# Sixteen changes to a 67-residue minibinder against an FHA domain protein

The target is an FHA domain-containing protein from an unclassified Acidobacteriota bacterium.

Target sequence: MMVECPQCGTADLLDEESFGGRSKLQVECTKCGHLYLARAAVPLEEPAGGAKKPKEIRHTGLTTVVEIRTRLPEGKKVALVVMKGPARGTVLPITKPEVILGRVDADLVIPDTQISGKHCTLEIRDTAAILRDLGSTNGIFVGAEQVKTARLEHLSEFRIGATTLMFTVTDAE

Starting binder sequence: SNYNFAPPDMSDEERRKHYRENYEAIKEFLEKLGLSLALDIAKKYEPDSEDILDPMEVVRAIYEQSQ

This is the structural model for those sequences.
């Protein structure tokens, strides 16, 4: 079946057998990393054509069936390290599987006047994370590229405002 | 702030004072990171070093990247 990412509109193919008898399946967008629920095909509308011939998606993203969990990794510590900016040298522990980064009214507060009050979210998926812009004024940068979302791994860097952050995953002592 | 660098026209005595004043902040930062993470970060910025055992080289690698 064809699914569309509600965040970026990327169309992907999802094998209906991947539902395994479930009515909903959590999928990750191959382009932007957005997690969304796909529903099993519901024939409320007549399918227009051959049932098993999926339409080729104009965007070349892979259809991936992944059980993706928003969770903190067991036996590990997750943190953001401030590498540059007004708060450099700060270590920000991440103790919740989803946190908001911002200047004020956020789970992780970063004192930088170029950061929006609620600037972005960081969603932990075991040892990786998905960073998403919340409509911030100055955006998110990975290297020189401004992005709306980014997938982070251990030692991945990103910049918001004047602050450069490093995502880290280390063994719990 | 924690990682003040020495201005280029600073005298030798002023430079030593500057590093002494920053030493405690850098030490506190490394204690927060822990040794394993500090080494991972240092190796990312200085990948040719196979064995970074000197704490001051870890400090230098991180300090230079934070400028």
């Amino acid at each position: 079946m064809m699914v569309e990412c509600p965040q970026c509109g990327t169309a992907d193919l999802l094998d209906e057998e991947s539902f395994g008898g479930r009515s909903k399946l959590q999928v990750e967008c191959t382009k932007c990393g957005h997690l969304y629920l796909a529903r099993a095909a519901v024939p409320l509308e007549e399918p227009a054509g051959g049932a098993k011939k999926p339409k080729e998606i104009r965007h070349t993203g892979l259809t991936t069936v992944v059980e993706i969990r928003t969770r903190l990794p067991e036996g590990k510590k997750v943190a953001l390290v401030v590498m540059k900016g007004p708060a450099r040298g700060t270590v920000l522990p991440i103790t919740k599987p989803e946190v908001i980064l911002g200047r004020v009214d956020a789970d992780l507060v970063i004192p930088d006047t170029q950061i929006s009050g609620k600037h972005c979210t960081l969603e932990i998926r075991d040892t990786a994370a998905i960073l998403r812009d919340l409509g911030s004024t100055n955006g998110i940068f990975v290297g020189a590229e401004q992005v709306k979302t980014a997938r982070l791994e251990h030692l991945s860097e990103f910049r918001i405002g004047a602050t450069t952050l490093m995502f880290t995953v280390t063994d719990a002592e | 702030s924690n990682y003040n660098f020495a201005p280029p026209d600073m005298s030798d005595e002023e430079r030593r004072k500057h590093y002494r004043e920053n030493y405690e902040a850098i030490k506190e930062f490394l204690e927060k990171l822990g040794l394993s993470l500090a080494l991972d970060i240092a190796k990312k910025y200085e990948p040719d070093s196979e064995d970074i055992l000197d704490p001051m080289e870890v400090v230098r690698a991180i300090y230079e990247q934070s400028q």

Nobody has made or tested any of these binders; the structures are computed, and every effect on binding is a prediction.

## 1. S66R

S66 is near the end of the binder's helix 3. In the starting design its backbone hydrogen-bonds to the target's R88, and the residue rests against R88 as well. The change puts a long, positively charged arginine there.

In silico, the S66R variant's affinity declines plainly relative to the starting design, which stays the best design so far. The model gives no dependable placement for R66, so its new contacts can't be read. A likely reason is charge: an arginine next to the target's R88 sets two positive side chains against each other.

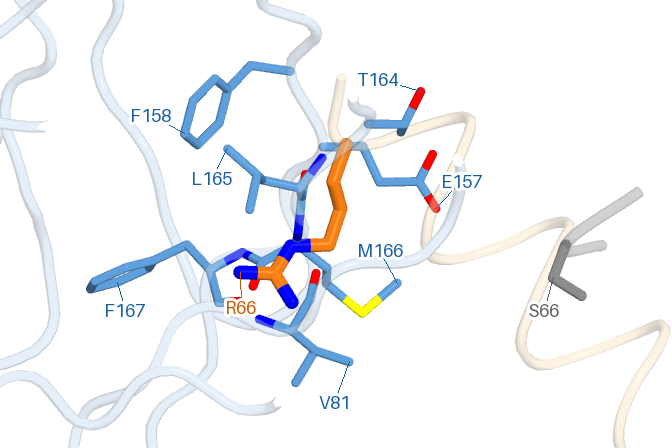
Close-up of S66R laid onto the earlier design's pose, with the old side chain in gray, the new one in orange and target residues V81, E157, L165 and M166 among those in blue. Each close-up shows one of several predicted models, with close polar atoms joined by dashes; the text goes by what most predictions agree on, which may be fewer bonds.

## 2. L33A

L33 is in helix 1 of the binder, where its side chain sits against the target's V81, a strand residue. Alanine keeps the site nonpolar but removes most of the side chain.

For L33A and predicted binding to the target, the direction is downward, by a plain margin. The starting design remains the best so far. The variant's pose is too uncertain to list contacts for A33. The simplest inference is lost size, since alanine has much less greasy surface to offer V81.

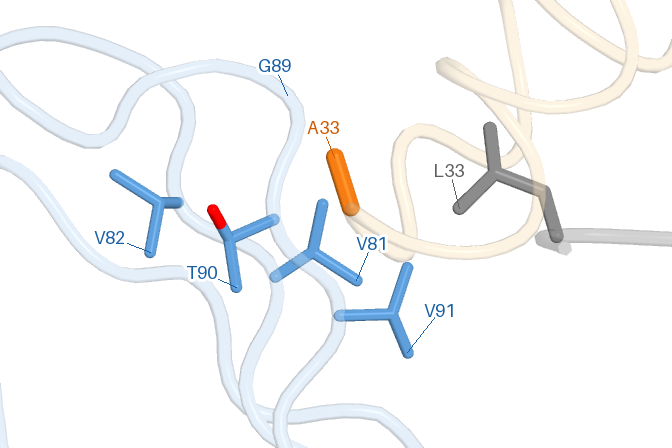
Close-up of L33A laid onto the earlier design's pose, with target residues V81, V82, G89, T90 and V91.

## 3. Y45R

Y45 lies in the loop after helix 2. It covers the target's M83 and hydrogen-bonds to the target's E157. Arginine swaps the aromatic ring for a flexible, positively charged chain.

The Y45R variant should bind the target less tightly than the best design so far, and the predicted loss is a plain one. The starting design carries on. The prediction doesn't settle on a pose for R45. Arginine could in principle pair with the acidic E157, so charge doesn't obviously explain the drop; losing the aromatic ring beside M83 is the likelier cause.

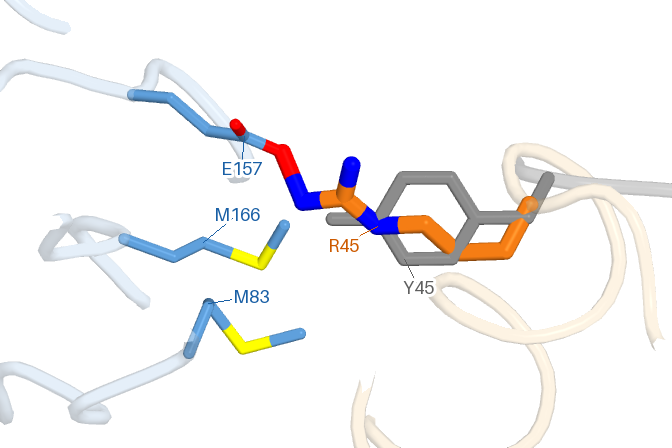
Close-up of Y45R, with target residues M83, E157 and M166.

## 4. A25P + I52A

This variant makes two changes at once, A25P in helix 1 and I52A in helix 3. Neither A25 nor I52 has a lasting contact with the target in the best design so far.

In silico, the affinity of the A25P + I52A variant declines plainly relative to the best design so far, which is kept. No trustworthy pose comes out for either new residue, and the earlier contacts don't explain the result. Proline fits poorly inside a helix and I52A removes greasy bulk, so either change might disturb the binder's own fold. With both made together, the loss can't be assigned to one of them.

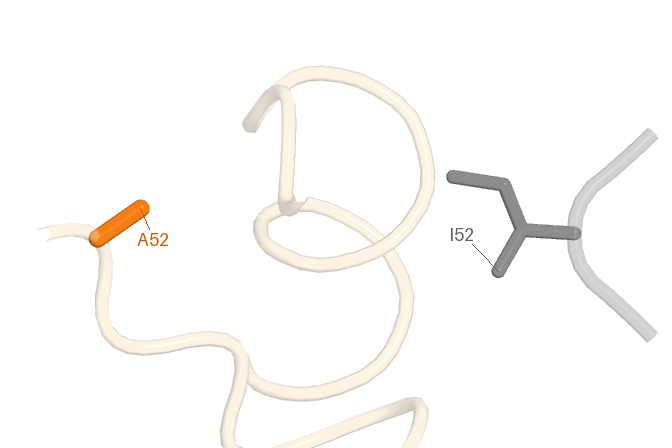
Close-up of I52A laid onto the earlier design's pose, with no target residue close enough to be drawn.

## 5. D40E

D40 is in helix 2. It hydrogen-bonds to the target's H154 and rests against the target's L155. Glutamate has the same negative charge on a slightly longer side chain.

For D40E and predicted binding to the target, the direction is upward, by a plain margin. This variant becomes the best design so far, and E40 is carried forward. E40 keeps the hydrogen bond to H154, while the contact with L155 is no longer seen. The contacts therefore don't show where the gain comes from; the extra length may simply suit H154 better.

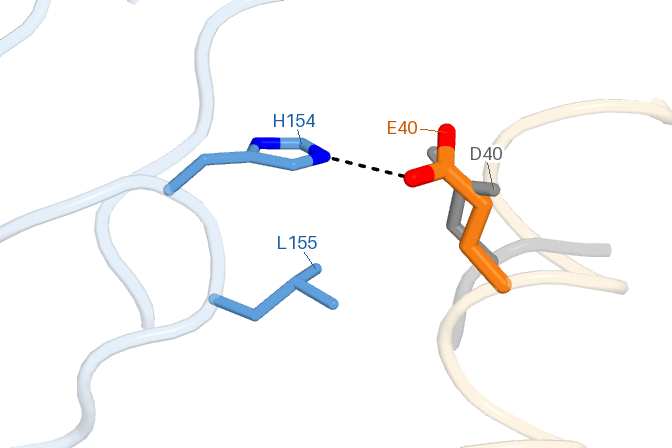
Close-up of D40E, with target residues H154 and L155.

## 6. A38G

A38 is in helix 2, next to L37, and has no lasting contact with the target. Glycine removes its only side-chain carbon.

The A38G variant should bind the target much less tightly than the best design so far, so the E40 design stays in place. The predicted pose is unreliable, and there was no direct contact to lose. Glycine makes a helix more flexible, so the effect is probably on the binder's own shape.

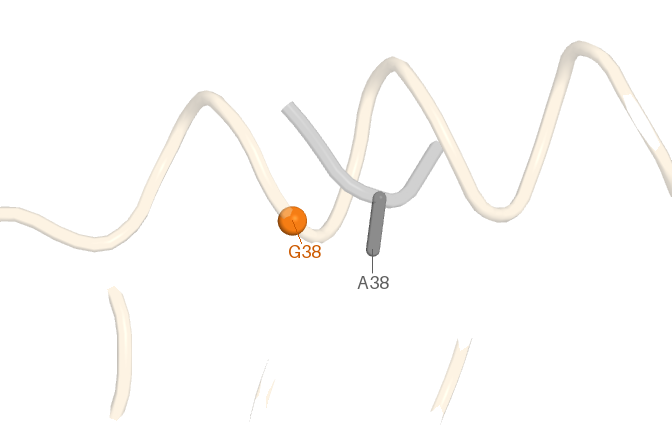
Close-up of A38G, with no target residue close enough to be drawn.

## 7. L37Y

L37 is in helix 2, with its side chain against the target's T168 and T170 on a strand. Tyrosine is larger, aromatic, and has a polar hydroxyl.

In silico, the L37Y variant's affinity falls far below that of the best design so far, which doesn't change. The model can't place Y37 with any certainty. Size is the likely problem, as a bulky ring may not fit where leucine did.

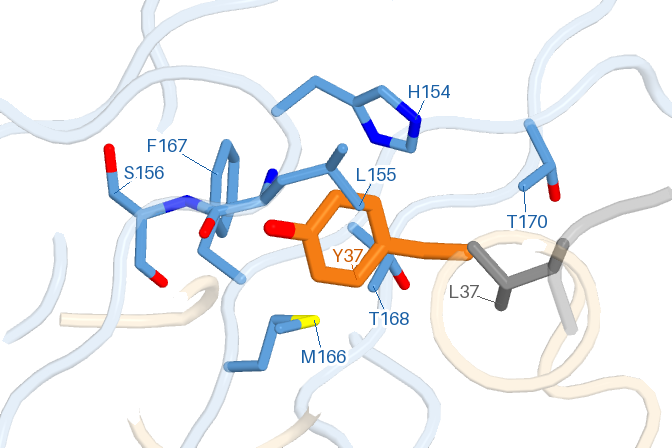
Close-up of L37Y laid onto the earlier design's pose, with target residues H154, L155, M166, T168 and T170 among those drawn.

## 8. L37M + Q65L

Two changes come together here. L37M returns to the residue against T168 and T170, this time with a flexible, still nonpolar side chain. Q65L is in helix 3, where Q65 only grazes the target's K84.

For L37M + Q65L and predicted binding to the target, the direction is downward, and steeply. The E40 design remains the best so far. Neither new residue has a pose worth interpreting. Q65L does replace a polar group with a greasy one near a charged lysine, but the pair can't show whether that, the methionine or both are to blame.

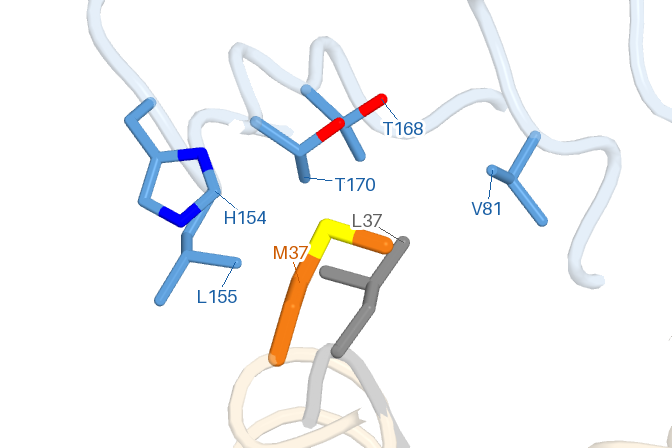
Close-up of L37M, with target residues V81, H154, L155, T168 and T170.

## 9. F29V

F29 is in helix 1, with its ring against the target's V81 and G89. Valine is still greasy but much smaller, and not aromatic.

The F29V variant should bind the target far less tightly than the best design so far, which is kept. V29 has no reliable placement. As with L33A, the likely reason is lost size, here a whole ring's worth of contact surface.

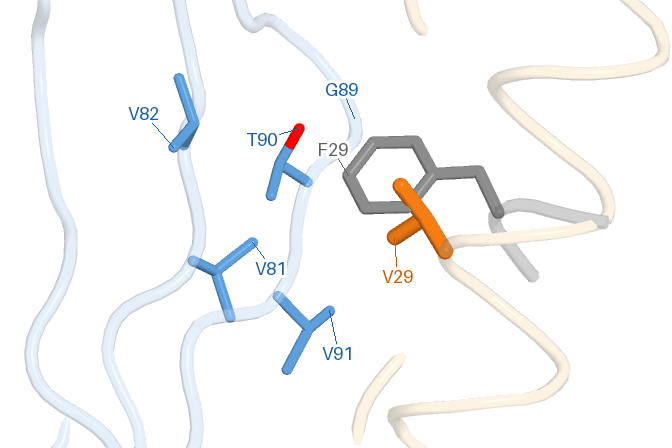
Close-up of F29V, with target residues V81, V82, G89, T90 and V91.

## 10. E40Q

This goes back to position 40 in helix 2, where E40 hydrogen-bonds to the target's H154. Glutamine is nearly the same size and can still hydrogen-bond, but it has no charge.

In silico, the E40Q variant's affinity drops by a wide margin relative to the best design so far, so E40 stays. The pose around Q40 is unclear. Because size barely changes, the missing negative charge is the natural suspect: histidine can carry a positive charge, which an acid would favor.

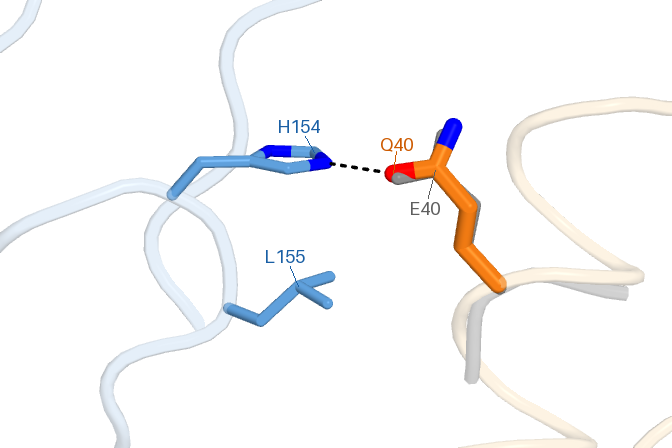
Close-up of E40Q, with target residues H154 and L155.

## 11. E64R

E64 is in helix 3 and only just reaches the target's R88. Arginine reverses its charge.

For E64R and predicted binding to the target, the direction is downward, again by a wide margin. The best design so far is unchanged. R64 can't be placed with confidence. Like S66R, this change brings a positive charge near R88, and repulsion is a reasonable inference.

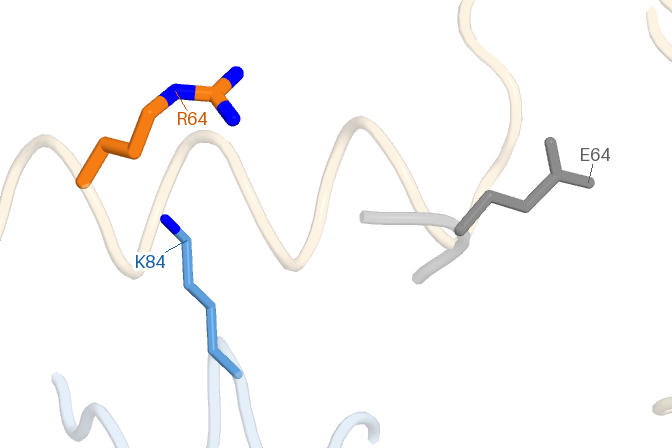
Close-up of E64R laid onto the earlier design's pose, with target residue K84.

## 12. E40K

The third change at position 40 replaces E40, the hydrogen-bonding partner of the target's H154, with a positively charged lysine.

The E40K variant should bind the target far less tightly than the best design so far, and E40 is retained. No firm pose emerges for K40. Neutral glutamine and positive lysine both do badly in prediction here, while aspartate and glutamate both hold H154, which suggests the site wants a negative charge.

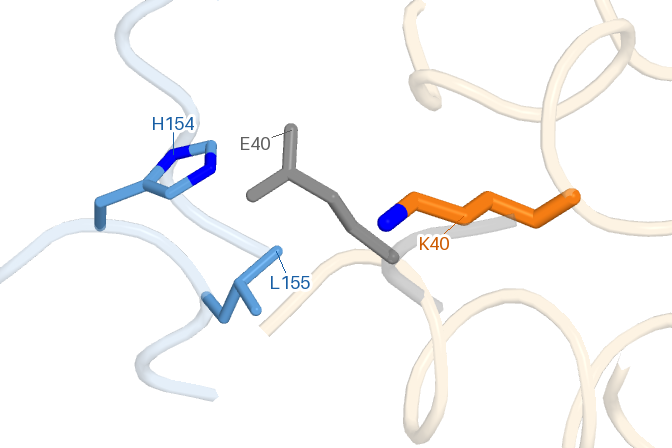
Close-up of E40K laid onto the earlier design's pose, with target residues H154 and L155.

## 13. P55A

P55 is in helix 3 and has no lasting contact with the target. Alanine takes away the proline ring.

In silico, the P55A variant's affinity improves by a wide margin over the best design so far. It takes over that role, and A55 is carried forward. The binder now sits differently on the target, and A55 itself makes only a faint contact with M83. That contact seems too small to explain the gain. Alanine suits a helix better than proline, which may help the new pose form.

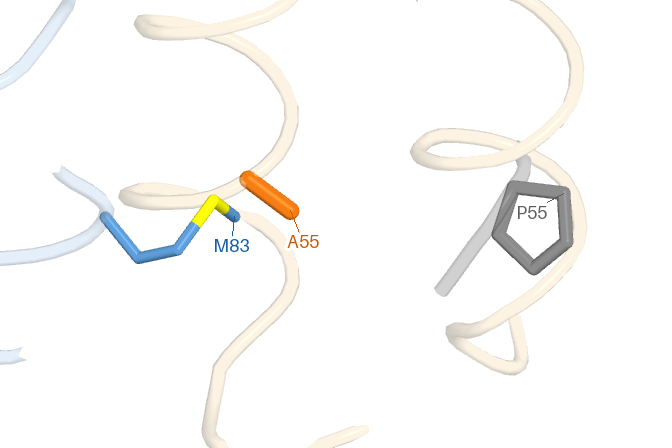
Close-up of P55A with the old binder laid onto the new pose, and target residue M83.

## 14. L37I

In the new pose, L37 rests against the target's V81, T168 and T170. Isoleucine has the same number of carbons but branches closer to the backbone.

For L37I and predicted binding to the target, the direction is downward, by a plain margin, so L37 stays. I37 has only light contact with A79, V81, V91, T168 and T170. Elsewhere, K44 gains contact with L155, but D51 loses its salt bridge to the target's K84, and D54 loses its contacts with K84 and R88. The different shape of isoleucine probably fits less well, and the lost acidic contacts may add to the drop.

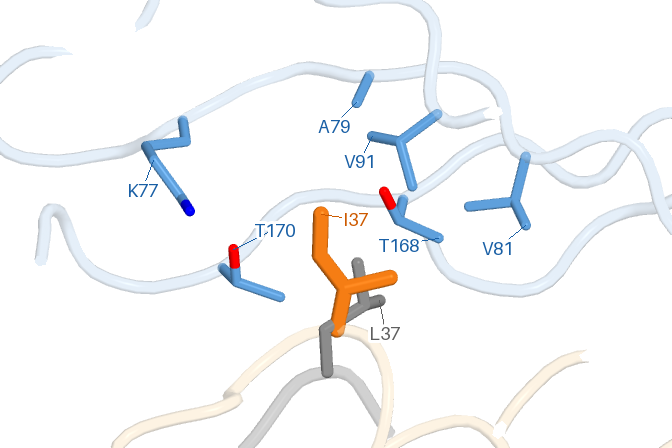
Close-up of L37I, with target residues K77, A79, V81, V91, T168 and T170.

## 15. N4H + I62L

This pair joins N4H, in the binder's N-terminal loop, with I62L in helix 3. N4 has no lasting contact with the target, while I62 sits against the target's V91.

The N4H + I62L variant should bind the target more tightly than the best design so far, by a plain margin. It becomes the new best, and both changes are kept. H4 still has no lasting contact, and L62 touches V91 only lightly. E40 gains contact with L155 and I41 with M166, while I41 loses V81 and V58 loses G89. This mixed exchange doesn't clearly explain the gain, and neither change can be credited alone.

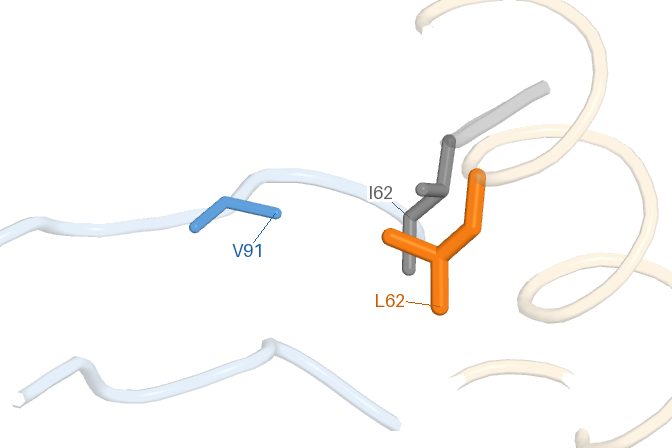
Close-up of I62L, with target residue V91.

## 16. K44Y

K44 is in helix 2. Its side chain hydrogen-bonds to the backbone of the target's L155, forms a salt bridge with the target's E157 and lies along M166. Tyrosine is aromatic and uncharged.

In silico, the K44Y variant's affinity falls far below that of the best design so far, which keeps K44. Y44 does sit against L155 and M166, but the hydrogen bond and salt bridge are gone, and E40 loses its contact with L155. The likely reason is that tyrosine has no positive charge to pair with E157.

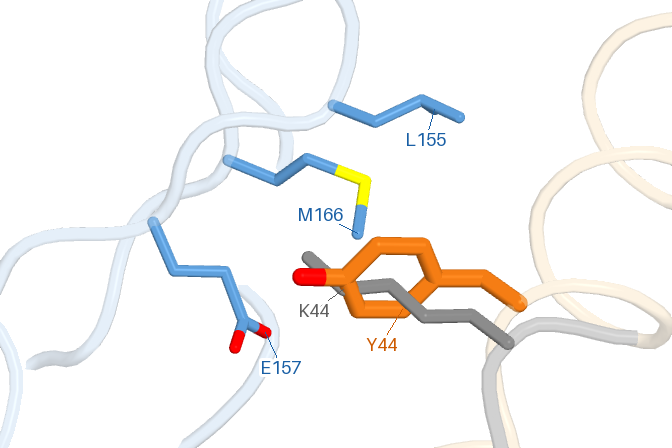
Close-up of K44Y, with target residues L155, E157 and M166.

## The overall best

The overall best is the N4H + I62L variant, which also carries D40E and P55A. Its predicted binding is far better than the starting design's.

Final binder sequence: SNYHFAPPDMSDEERRKHYRENYEAIKEFLEKLGLSLALEIAKKYEPDSEDILDAMEVVRALYEQSQ

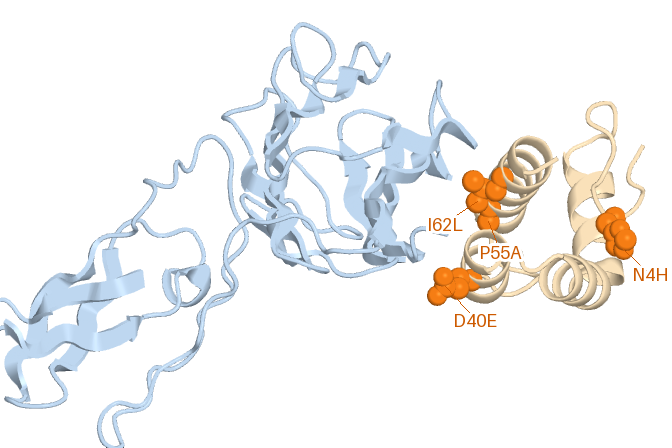
The whole final complex, with the target in pale blue, the binder in pale orange and the side chains that differ from the start as orange spheres.

## What this target wants from a binder

The predictions favor a greasy helix 2 flanked by well-matched charges. Position 37 does best as leucine, against T168 and T170: tyrosine and isoleucine both lose, and methionine loses too, though only alongside Q65L. Position 40 wants an acid for H154, with glutamate ahead of aspartate and both glutamine and lysine far behind. Position 44 wants a lysine for E157 and the backbone of L155. At position 45, tyrosine covers M83 and hydrogen-bonds to E157, and arginine is no substitute.

Helix 3 faces K84 and R88, where the final model places D51, D54 and E57. Acids look suitable there, and added positive charge looks risky, as S66R and E64R both suggest. D51, D54 and E57 were never changed themselves, so their value is inferred from contacts alone.

Residues that don't touch the target still matter. The predictions favor avoiding glycine at 38 and proline at 55, while the A25P + I52A result leaves open which change hurts. Large greasy residues at 29 and 33 were favored in the earlier pose, but neither is among the main contacts of the final one, so that advice is less certain now.